Substitutions in a minibinder against a Pantoea ananas tail fiber assembly protein

The surface covered by the binder lay across several strands, a short helix and the adjoining loops of the tail fiber assembly protein from Pantoea ananas. It presented aromatic and aliphatic side chains alongside hydroxyl groups, exposed backbone and an arginine. The binder, a miniprotein of 63 residues, met this surface with two helices and the loop between them. Every structure and every effect on binding described here was predicted by computation rather than measured.

Target sequence: MNEGIYYSASENTFFFESLRESYIAGNYWPDDLKPVDYASYQKFALEKPAEGKIRAADKNGLPQWADMPLPTSEQYRQMADNEKAQLMVAAQQAISVGQTKLLMGRTLTDDERARLNAWMDYIDALTATDTGTAPDISWPEKPAS

Starting binder sequence: MKEELKKKLEELKAIRKEVVKLLKEEGQEQYPEDYGEIEKYLQKLLRVIPEMIDEVEEEIENA

Folding the sequences together gives this model.
């Protein structure tokens, strides 16, 4: 019985007959659609995959669980570069008030100066962190907030 | 009122196309941990947007 649910092997995702007009309006109605039942949609789209599994098409153009491919060395490096950039932004925000006070000619308290110095040391360590060794990276420890 | 409704209609149609574009472009390789949730959310949007379009079209017809 056709429940109005389809799977496309080429797109590795599901399409619904009730939404056909919307897909077509966006030029996204594949020619390899195969009907599937709700149980298949629930299993492969709504339920969380088992650890290390990802949805993929089988030989018959239907959904299955397959082993998740490991990231390449370049993908690991890009992930590490993104993490480094995010950590740097957070660190720069953490020092922003102290920087402003110094630019205004204000005196920092001993506590404020200690925190600023700790964040500056963290920034130096973060800058020196080599992401080329991803995924084996020793990230510097953040100062106490 | 009727011109404001027509503008809203065109915005909804553009949003529908953008949601479809996101479904086409977002893949498991880019967001392996969250892909199922992202896909599910986008499909939910595609169920709601046509209903909103129908409602606005009906308001324009009755204006």
């Amino acid at each position: 019985m056709n429940e109005g649910i389809y799977y496309s092997a080429s797109e590795n995702t599901f399409f619904f007959e009730s939404l056909r007009e919307s897909y077509i309006a966006g030029n996204y109605w594949p020619d390899d659609l195969k009907p599937v039942d709700y149980a298949s949609y629930q299993k492969f789209a709504l339920e969380k995959p088992a650890e290390g599994k990802i949805r993929a098409a089988d030989k018959n153009g239907l959904p299955q669980w397959a082993d998740m491919p490991l990231p390449t060395s370049e993908q690991y490096r890009q992930m590490a570069d993104n993490e480094k950039a995010q950590l740097m932004v957070a660190a720069q925000q953490a020092i922003s008030v102290g920087q402003t006070k110094l630019l205004m000619g204000r005196t920092l308290t001993d506590d404020e100066r200690a925190r600023l110095n700790a964040w500056m040391d963290y920034i130096d360590a973060l800058t020196a962190t080599d992401t080329g060794t991803a995924p084996d990276i020793s990230w510097p420890e953040k100062p106490a907030s | 009122m009727k011109e404001e409704l027509k503008k809203k209609l065109e915005e909804l149609k553009a949003i529908r196309k953008e949601v479809v574009k996101l479904l086409k472009e977002e893949g498991q390789e880019q967001y392996p941990e969250d892909y199922g949730e992202i896909e599910k959310y986008l499909q939910k949007l595609l169920r709601v947007i046509p209903e909103m379009i129908d409602e606005v079209e009906e308001e324009i017809e009755n204006a």

In the first helix of the starting binder, R16 and K17 rested against target S22 and A25, respectively. Binder V20 sat among target Y23, G26 and Y28, binder K24 lay against target Y28, and binder Q28 reached target I54 and R55. From the binder's loop, P32 touched target M68. In the second helix, E39 formed a hydrogen bond with target T13 and a salt bridge with target R55, while Q43 lay against target F16 and hydrogen-bonded to target Y23 and the backbone of target F14. Further along, binder L46 covered target S22 and Y23, and binder R47 met target L19. Each trial was built on, and compared with, the best design up to that point, termed the parent sequence.

(1) Introduced into the binder, V20I and R47K gave a lower predicted affinity. In the parent sequence, V20 of the first helix had fitted among target Y23, G26 and Y28, and R47 of the second had rested on target L19. The variant could not be placed on the target with confidence, so its contacts were unknown. The extra carbon of isoleucine may have crowded a snug site, or lysine may have covered the leucine less well than arginine, but the effects could not be separated.

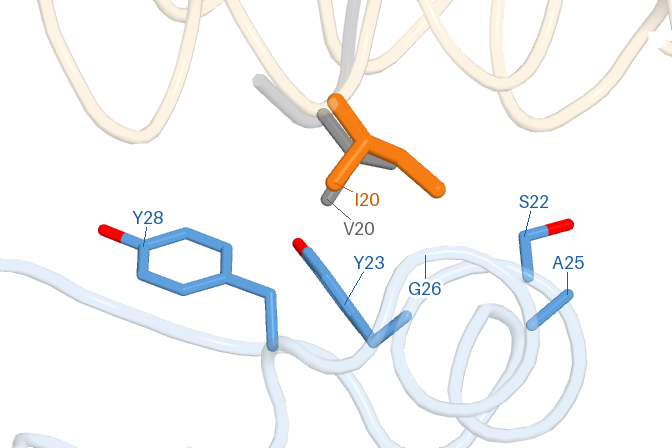
Binder substitution V20I near target Y23, G26 and Y28, with the old side chain in gray, the new one in orange and target residues in blue. Only one of the repeated predictions is pictured each time, with dashes for its possible hydrogen bonds; the discussion ignores those that don't recur across predictions.

(2) Within the binder, the R16M and K17A changes greatly decreased its predicted affinity for the target. These neighbors in the first helix had lain against S22 and A25 of the target's short helix, and no reliable bound arrangement emerged without them. The pair removed both positive charges and most of the side chain at position 17, so lost charge, lost packing or both may have been responsible.

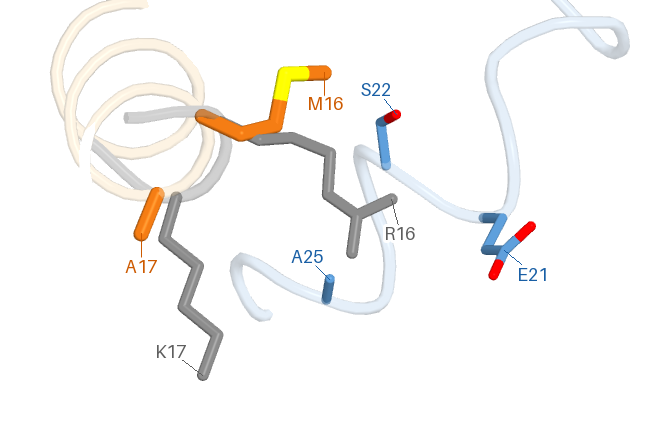
Binder substitutions R16M and K17A near target E21, S22 and A25, with the variant superimposed on the earlier design's pose.

(3) According to the prediction, K24R and L46I made the binder worse at holding the target. Binder K24 had contacted target Y28 from the first helix, and binder L46 had covered target S22 and Y23 from the second. The variant's placement was too uncertain to assign new contacts. Both substitutions were conservative, but isoleucine branches closer to the backbone than leucine and may have fitted the target helix less well. This trial alone could not distinguish that possibility from an effect of the arginine.

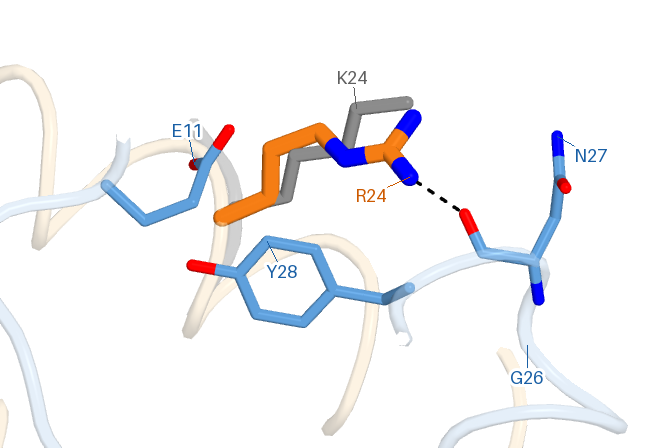
Binder substitution K24R near target G26, N27 and Y28.

(4) The K24F and Q28Y variant's engagement with the target was predicted to fade sharply. In the first helix, K24 had lain along target Y28, while Q28 had touched target I54 and R55 and hydrogen-bonded to the backbone of the latter. No dependable complex was obtained for the variant. Bulky rings may have been harder to accommodate than the flexible polar side chains they replaced, although neither was tested alone.

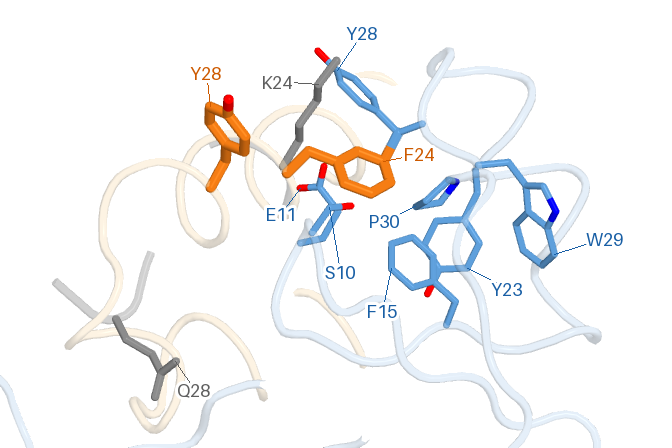
Binder substitutions K24F and Q28Y near target E11, F15, Y23, Y28 and W29.

(5) Where G27A and Y31M were made, the binder's predicted affinity climbed. Neither original residue had made a lasting contact, whereas A27 in the first helix now touched target T13 and M31 in the loop met target M68. Binder L23 also gained contact with target Y23, although binder P32 left target M68 and binder Q43 lost its hydrogen bonds. Added nonpolar contact, together with alanine's greater preference for a helix, may have outweighed these losses. Both substitutions entered the parent sequence.

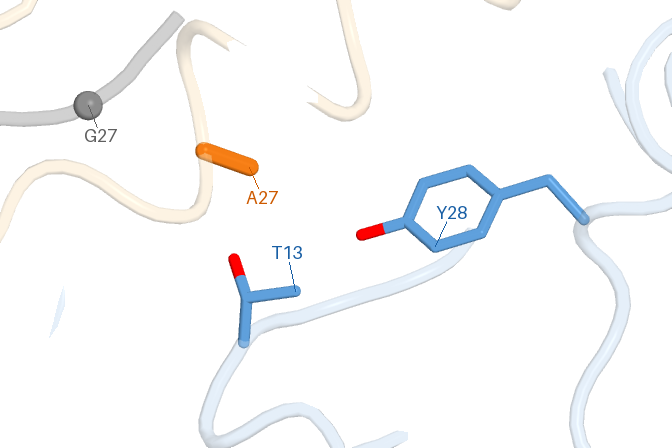
Binder substitution G27A near target T13 and Y28, with the old binder superimposed on the new pose.

(6) From what the model indicated, Q30H and L46I likely diminished binding by a large margin. In the new parent sequence, Q30 of the loop had rested on target I54, and binder L46 on target L19 and S22. The variant had no well-defined position on the target. L46I had now appeared in two unfavorable pairs, which cast suspicion on its branched shape, though the histidine may have added to the loss.

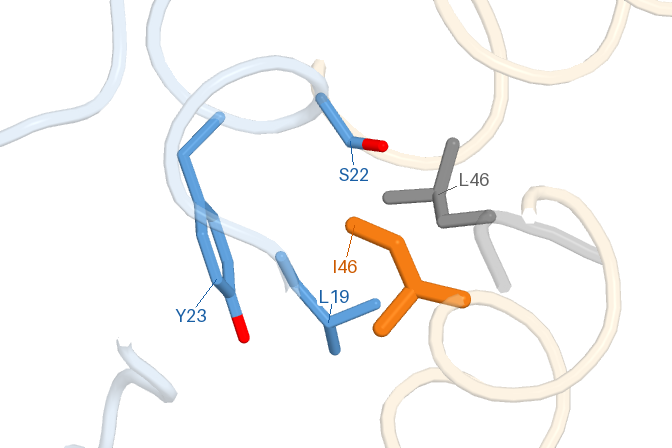
Binder substitution L46I near target L19, S22 and Y23.

(7) Once introduced, Q28I and L46F compromised the binder's computed affinity. Binder Q28, by now only grazing target E11, became an isoleucine with no persistent contact. Binder F46 kept the leucine's contacts with target L19 and S22 and also reached target Y23, while binder L23 lost its contact with that tyrosine. Binder E39 regained its salt bridge to target R55. The ring may merely have traded one contact with the tyrosine for another, but the contacts did not clearly explain the decline.

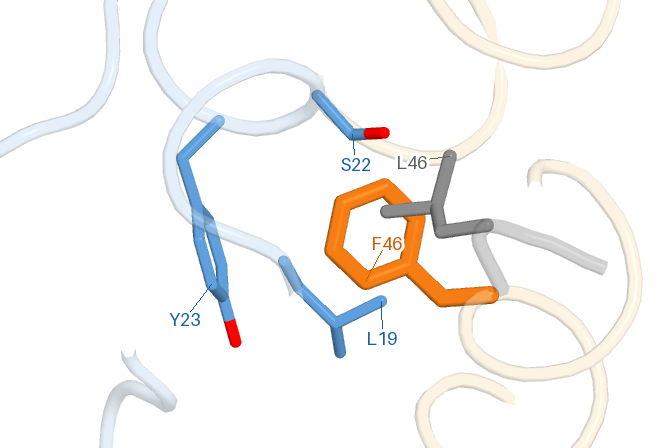
Binder substitution L46F near target L19, S22 and Y23.

(8) Within the binder, the K24G and E39R changes markedly decreased its modelled affinity. Binder K24 had lain against target Y28, and E39 in the second helix had only brushed target T13. The variant could not be positioned reliably. Glycine removed a contacting side chain and may have loosened the first helix, while arginine put a positive charge where glutamate had, in some earlier designs, paired with target R55. Either could have accounted for the result.

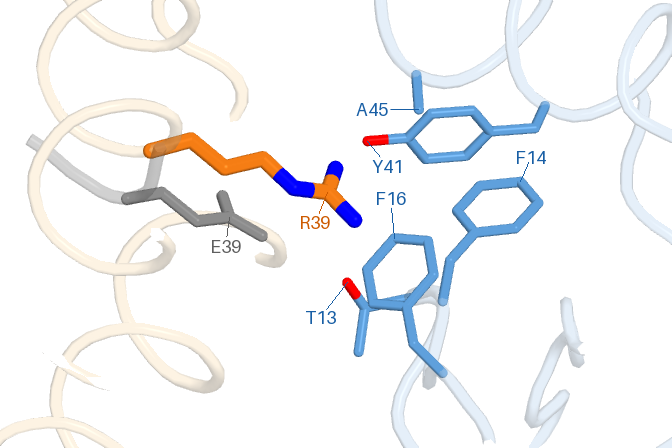
Binder substitution E39R near target T13, F14 and F16.

(9) According to the prediction, E26N and G36Q made the binder far better at holding the target. Position 26 in the first helix had no stable contact before or after. In the second helix, however, Q36 hydrogen-bonded to the backbone of target F44 and lay against target P49, where glycine had made no lasting contact. Binder Q30, P32 and Y35 gained contacts with target N12, M68 and R55, respectively, while binder L23 left target Y23. The glutamine, which extended the interface and could have steadied its helix, was the more plausible cause, but it was not tested alone. Both substitutions were carried forward.

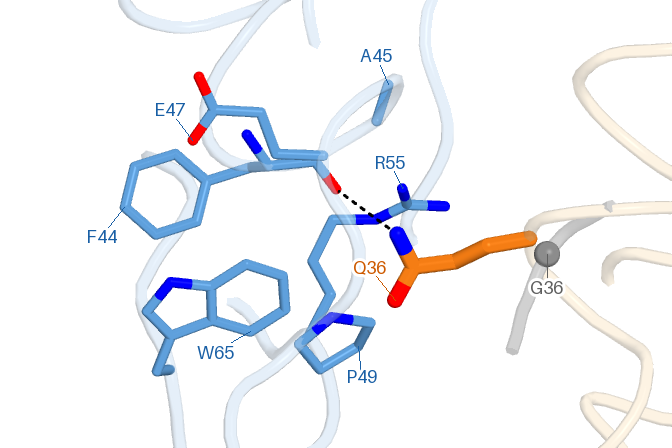
Binder substitution G36Q near target F44, A45, E47, P49 and W65, with the old binder superimposed on the new pose.

(10) The D34S and K40V variant's engagement with the target was predicted to intensify. Loop position 34 made no sustained contact in either form. In the second helix, K40 had rested on target L46 and hydrogen-bonded to its backbone, and V40 kept only the packing. Binder L23 settled against target T13, Y23 and Y28, while binder Q36 left target P49, binder L46 left target L19, and binder E39 lost a hydrogen bond to target T13. A compact nonpolar partner may have suited target L46 and let the first helix seat more closely, although the serine could also have contributed. Both substitutions joined the parent sequence.

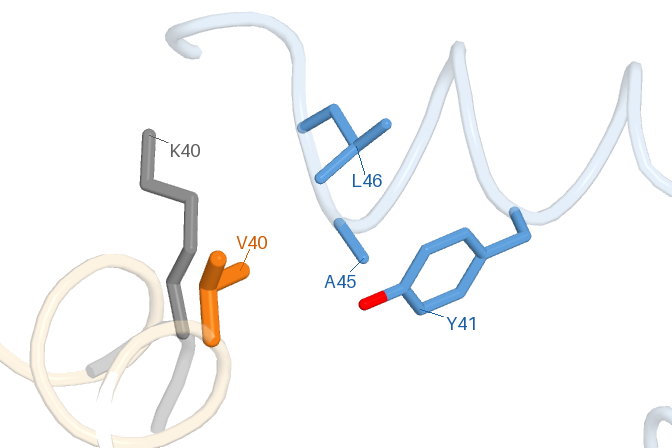
Binder substitution K40V near target Y41, A45 and L46.

(11) Where R16E and Q30P were made, the binder's predicted affinity fell steeply. Binder position 16 exchanged its contact with target S22 for one with target L19, and proline in the loop lost the packing and hydrogen bond that Q30 had made with target N12. The binder shifted as a whole. Its V20 moved from target G26 and Y28 to target S22, its L23 left target T13, and its K24 bonded to the backbone of target G26 and N27. Either the charge reversal or the stiffer loop might have displaced the first helix.

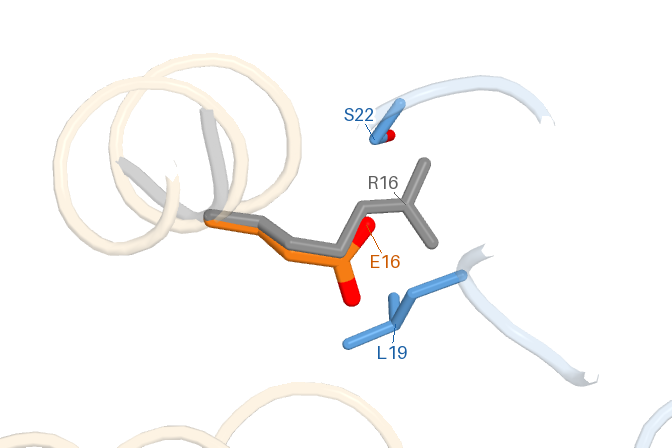
Binder substitution R16E near target L19 and S22, with the old binder superimposed on the new pose.

(12) By the model's account, K8I and Y41A in the binder likely had no appreciable effect on binding. Position 8 in the first helix and position 41 in the second made no lasting contact with the target before or after, which probably explained their tolerance of such different side chains. The parent sequence was retained.

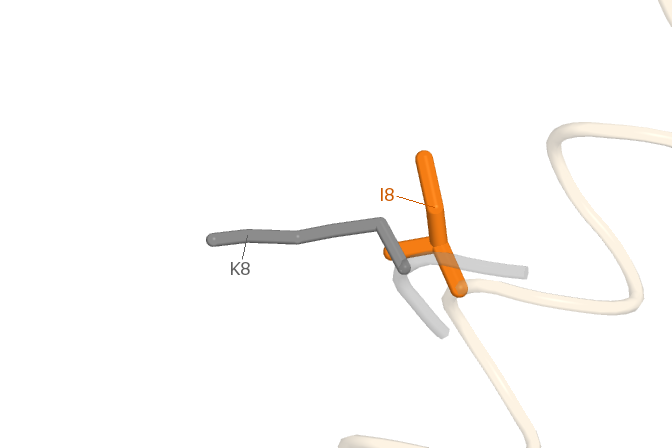
Binder substitution K8I, with no target residue close enough to be drawn.

(13) Introduced together, I15Q and R16E gave a severely compromised predicted affinity. Position 15 in the first helix stayed out of the interface, while E16 kept the arginine's contact with target S22 and added a hydrogen bond to it. The binder nevertheless shifted, and its L23 lost target T13, Y23 and Y28. New contacts from binder A27 and E39 to target T13, and from binder Y35 to target I54, evidently did not compensate. R16E had now twice accompanied a displaced binder. A preference for positive charge near target E21 would fit both these results and the earlier one with R16M, though this remained an inference.

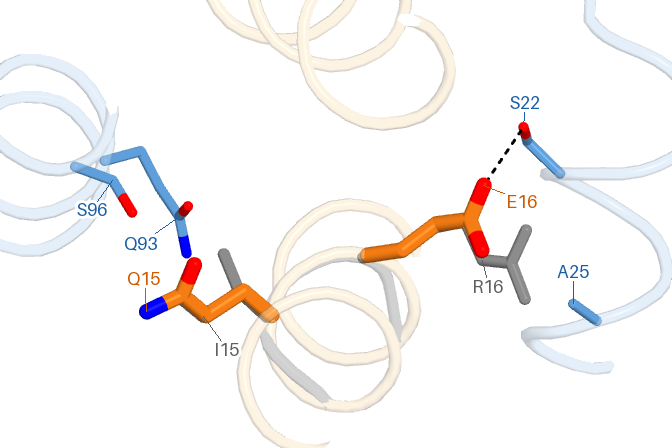
Binder substitutions R16E and I15Q near target S22 and A25, with the old binder superimposed on the new pose.

(14) The E29Q and Q30P variant's engagement with the target was predicted to remain steady. Position 29, at the end of the first helix, had no regular contact in either form, and P30 again gave up the interactions with target N12. Binder Y35 moved its hydrogen bond from the backbone of target E11 to that of target R55 and gained contact with target I54. Binder P32 left that isoleucine, and binder L23 left target T13. The tolerance of proline here suggested that R16E had been the main liability in trial 11. Neither substitution was kept.

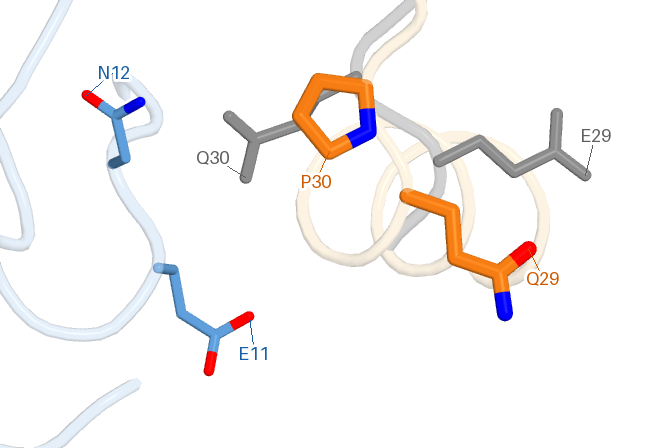
Binder substitutions Q30P and E29Q near target E11 and N12.

(15) Within the binder, the K24R and E51D changes did not appreciably alter its computed affinity. Binder R24 lay against target Y28 as lysine had and added a hydrogen bond to the backbone of target N27. Position 51 in the second helix remained outside the interface, and binder L46 gained contacts with target L19 and S22. Either long basic residue thus seemed acceptable at position 24, which pointed toward L46I as the cause of the loss in trial 3, albeit in a different background. The parent sequence was unchanged.

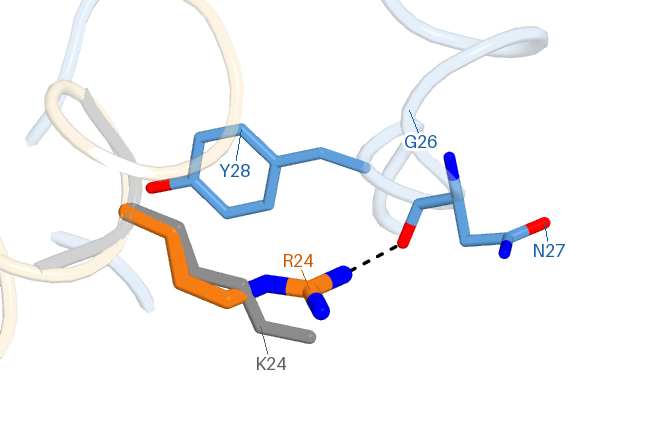
Binder substitution K24R near target G26, N27 and Y28.

(16) According to the prediction, V20Q and E39L made the binder much worse at holding the target. Binder V20 had occupied the patch formed by target Y23, G26 and Y28. Binder E39 had touched target T13, hydrogen-bonded to the backbone of target F14 and formed a salt bridge with target R55. No trustworthy placement was found for the variant. Each substitution plausibly mismatched its site, one by bringing a larger polar group to an aromatic patch and the other by removing the charge opposite an arginine.

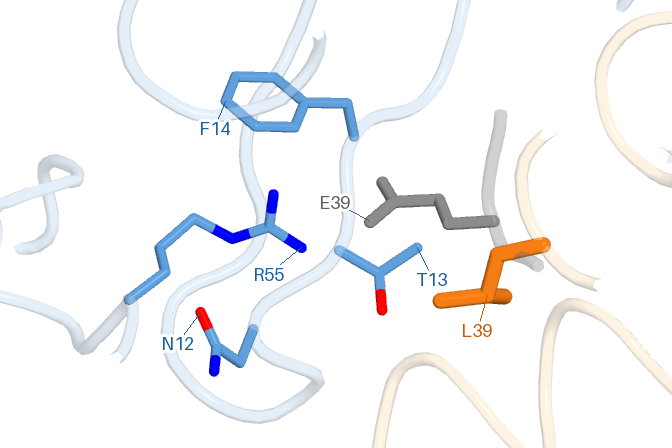
Binder substitution E39L near target T13, F14 and R55, with the variant superimposed on the earlier design's pose.

(17) Where Q43K and P50A were made in the second helix, the binder's expected affinity slipped. Binder K43 preserved the glutamine's interactions with target F16 and the backbone of target F14 and added a hydrogen bond to target T13, but it neither touched nor bonded to target Y23. Binder position 50 only skimmed the target, at S22 as proline and at L19 and S22 as alanine. Binder Q36, E39 and L46 recovered earlier contacts, but binder L23 lost target T13, Y23 and Y28. Poorer coverage of the target tyrosines may have caused the decline, though the two substitutions were not separated.

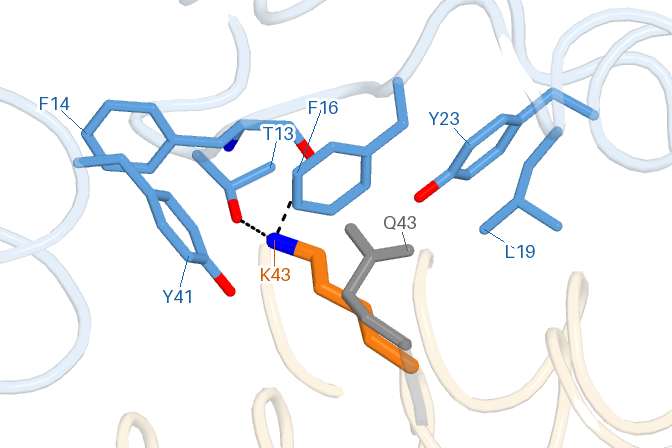
Binder substitution Q43K near target T13, F14, F16 and Y23.

(18) From what the model indicated, K8I and E33S likely left binding much as it was. Neither position 8 in the first helix nor position 33 in the loop engaged the target consistently, before or after. Binder Y35 exchanged its interactions with target E11 and N12 for a hydrogen bond to the backbone of target R55, suggesting that it had alternative arrangements of similar value. These substitutions were not carried forward.

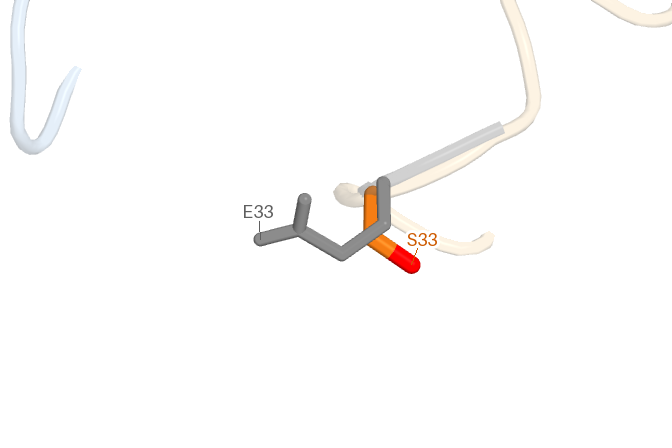
Binder substitution E33S, with no target residue close enough to be drawn.

The best design was that of trial 10, which carried E26N, G27A, Y31M, D34S, G36Q and K40V. It was predicted to bind far better than the starting design, and its interface was modelled with confidence.

Final binder sequence: MKEELKKKLEELKAIRKEVVKLLKENAQEQMPESYQEIEVYLQKLLRVIPEMIDEVEEEIENA

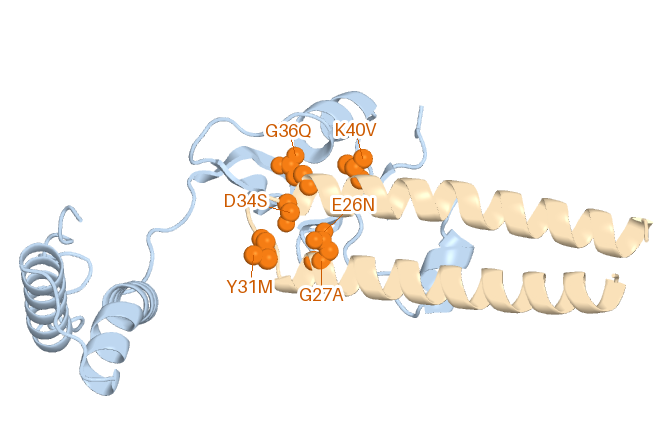
The whole final complex, with the target in pale blue, the binder in pale orange and side chains that differ from the start as orange spheres.

Taken together, the predictions favored a binder that covered target Y23 and Y28 with aliphatic side chains, V20 and L23, flanked by arginine at position 16 and lysine or arginine at position 24. In the second helix they favored glutamate at 39 opposite target R55, glutamine at 43 spanning target F14, F16 and Y23, and leucine at 46. The predicted gains came with alanine at 27, methionine at 31, valine at 40 against target L46 and, in the largest step, glutamine at 36, which in the final design bonded to the backbone of target A45 and E47 and lay against target W65. Because substitutions were always paired, these individual preferences remained inferences. Binder positions 8, 29, 30, 33, 41 and 51 each accepted a change with little predicted effect. The predictions disfavored variants that removed or reversed the charge at binder positions 16 or 39, enlarged residue 20, put glycine or phenylalanine at 24, put lysine at 43, or replaced the leucine at 46 with isoleucine or phenylalanine.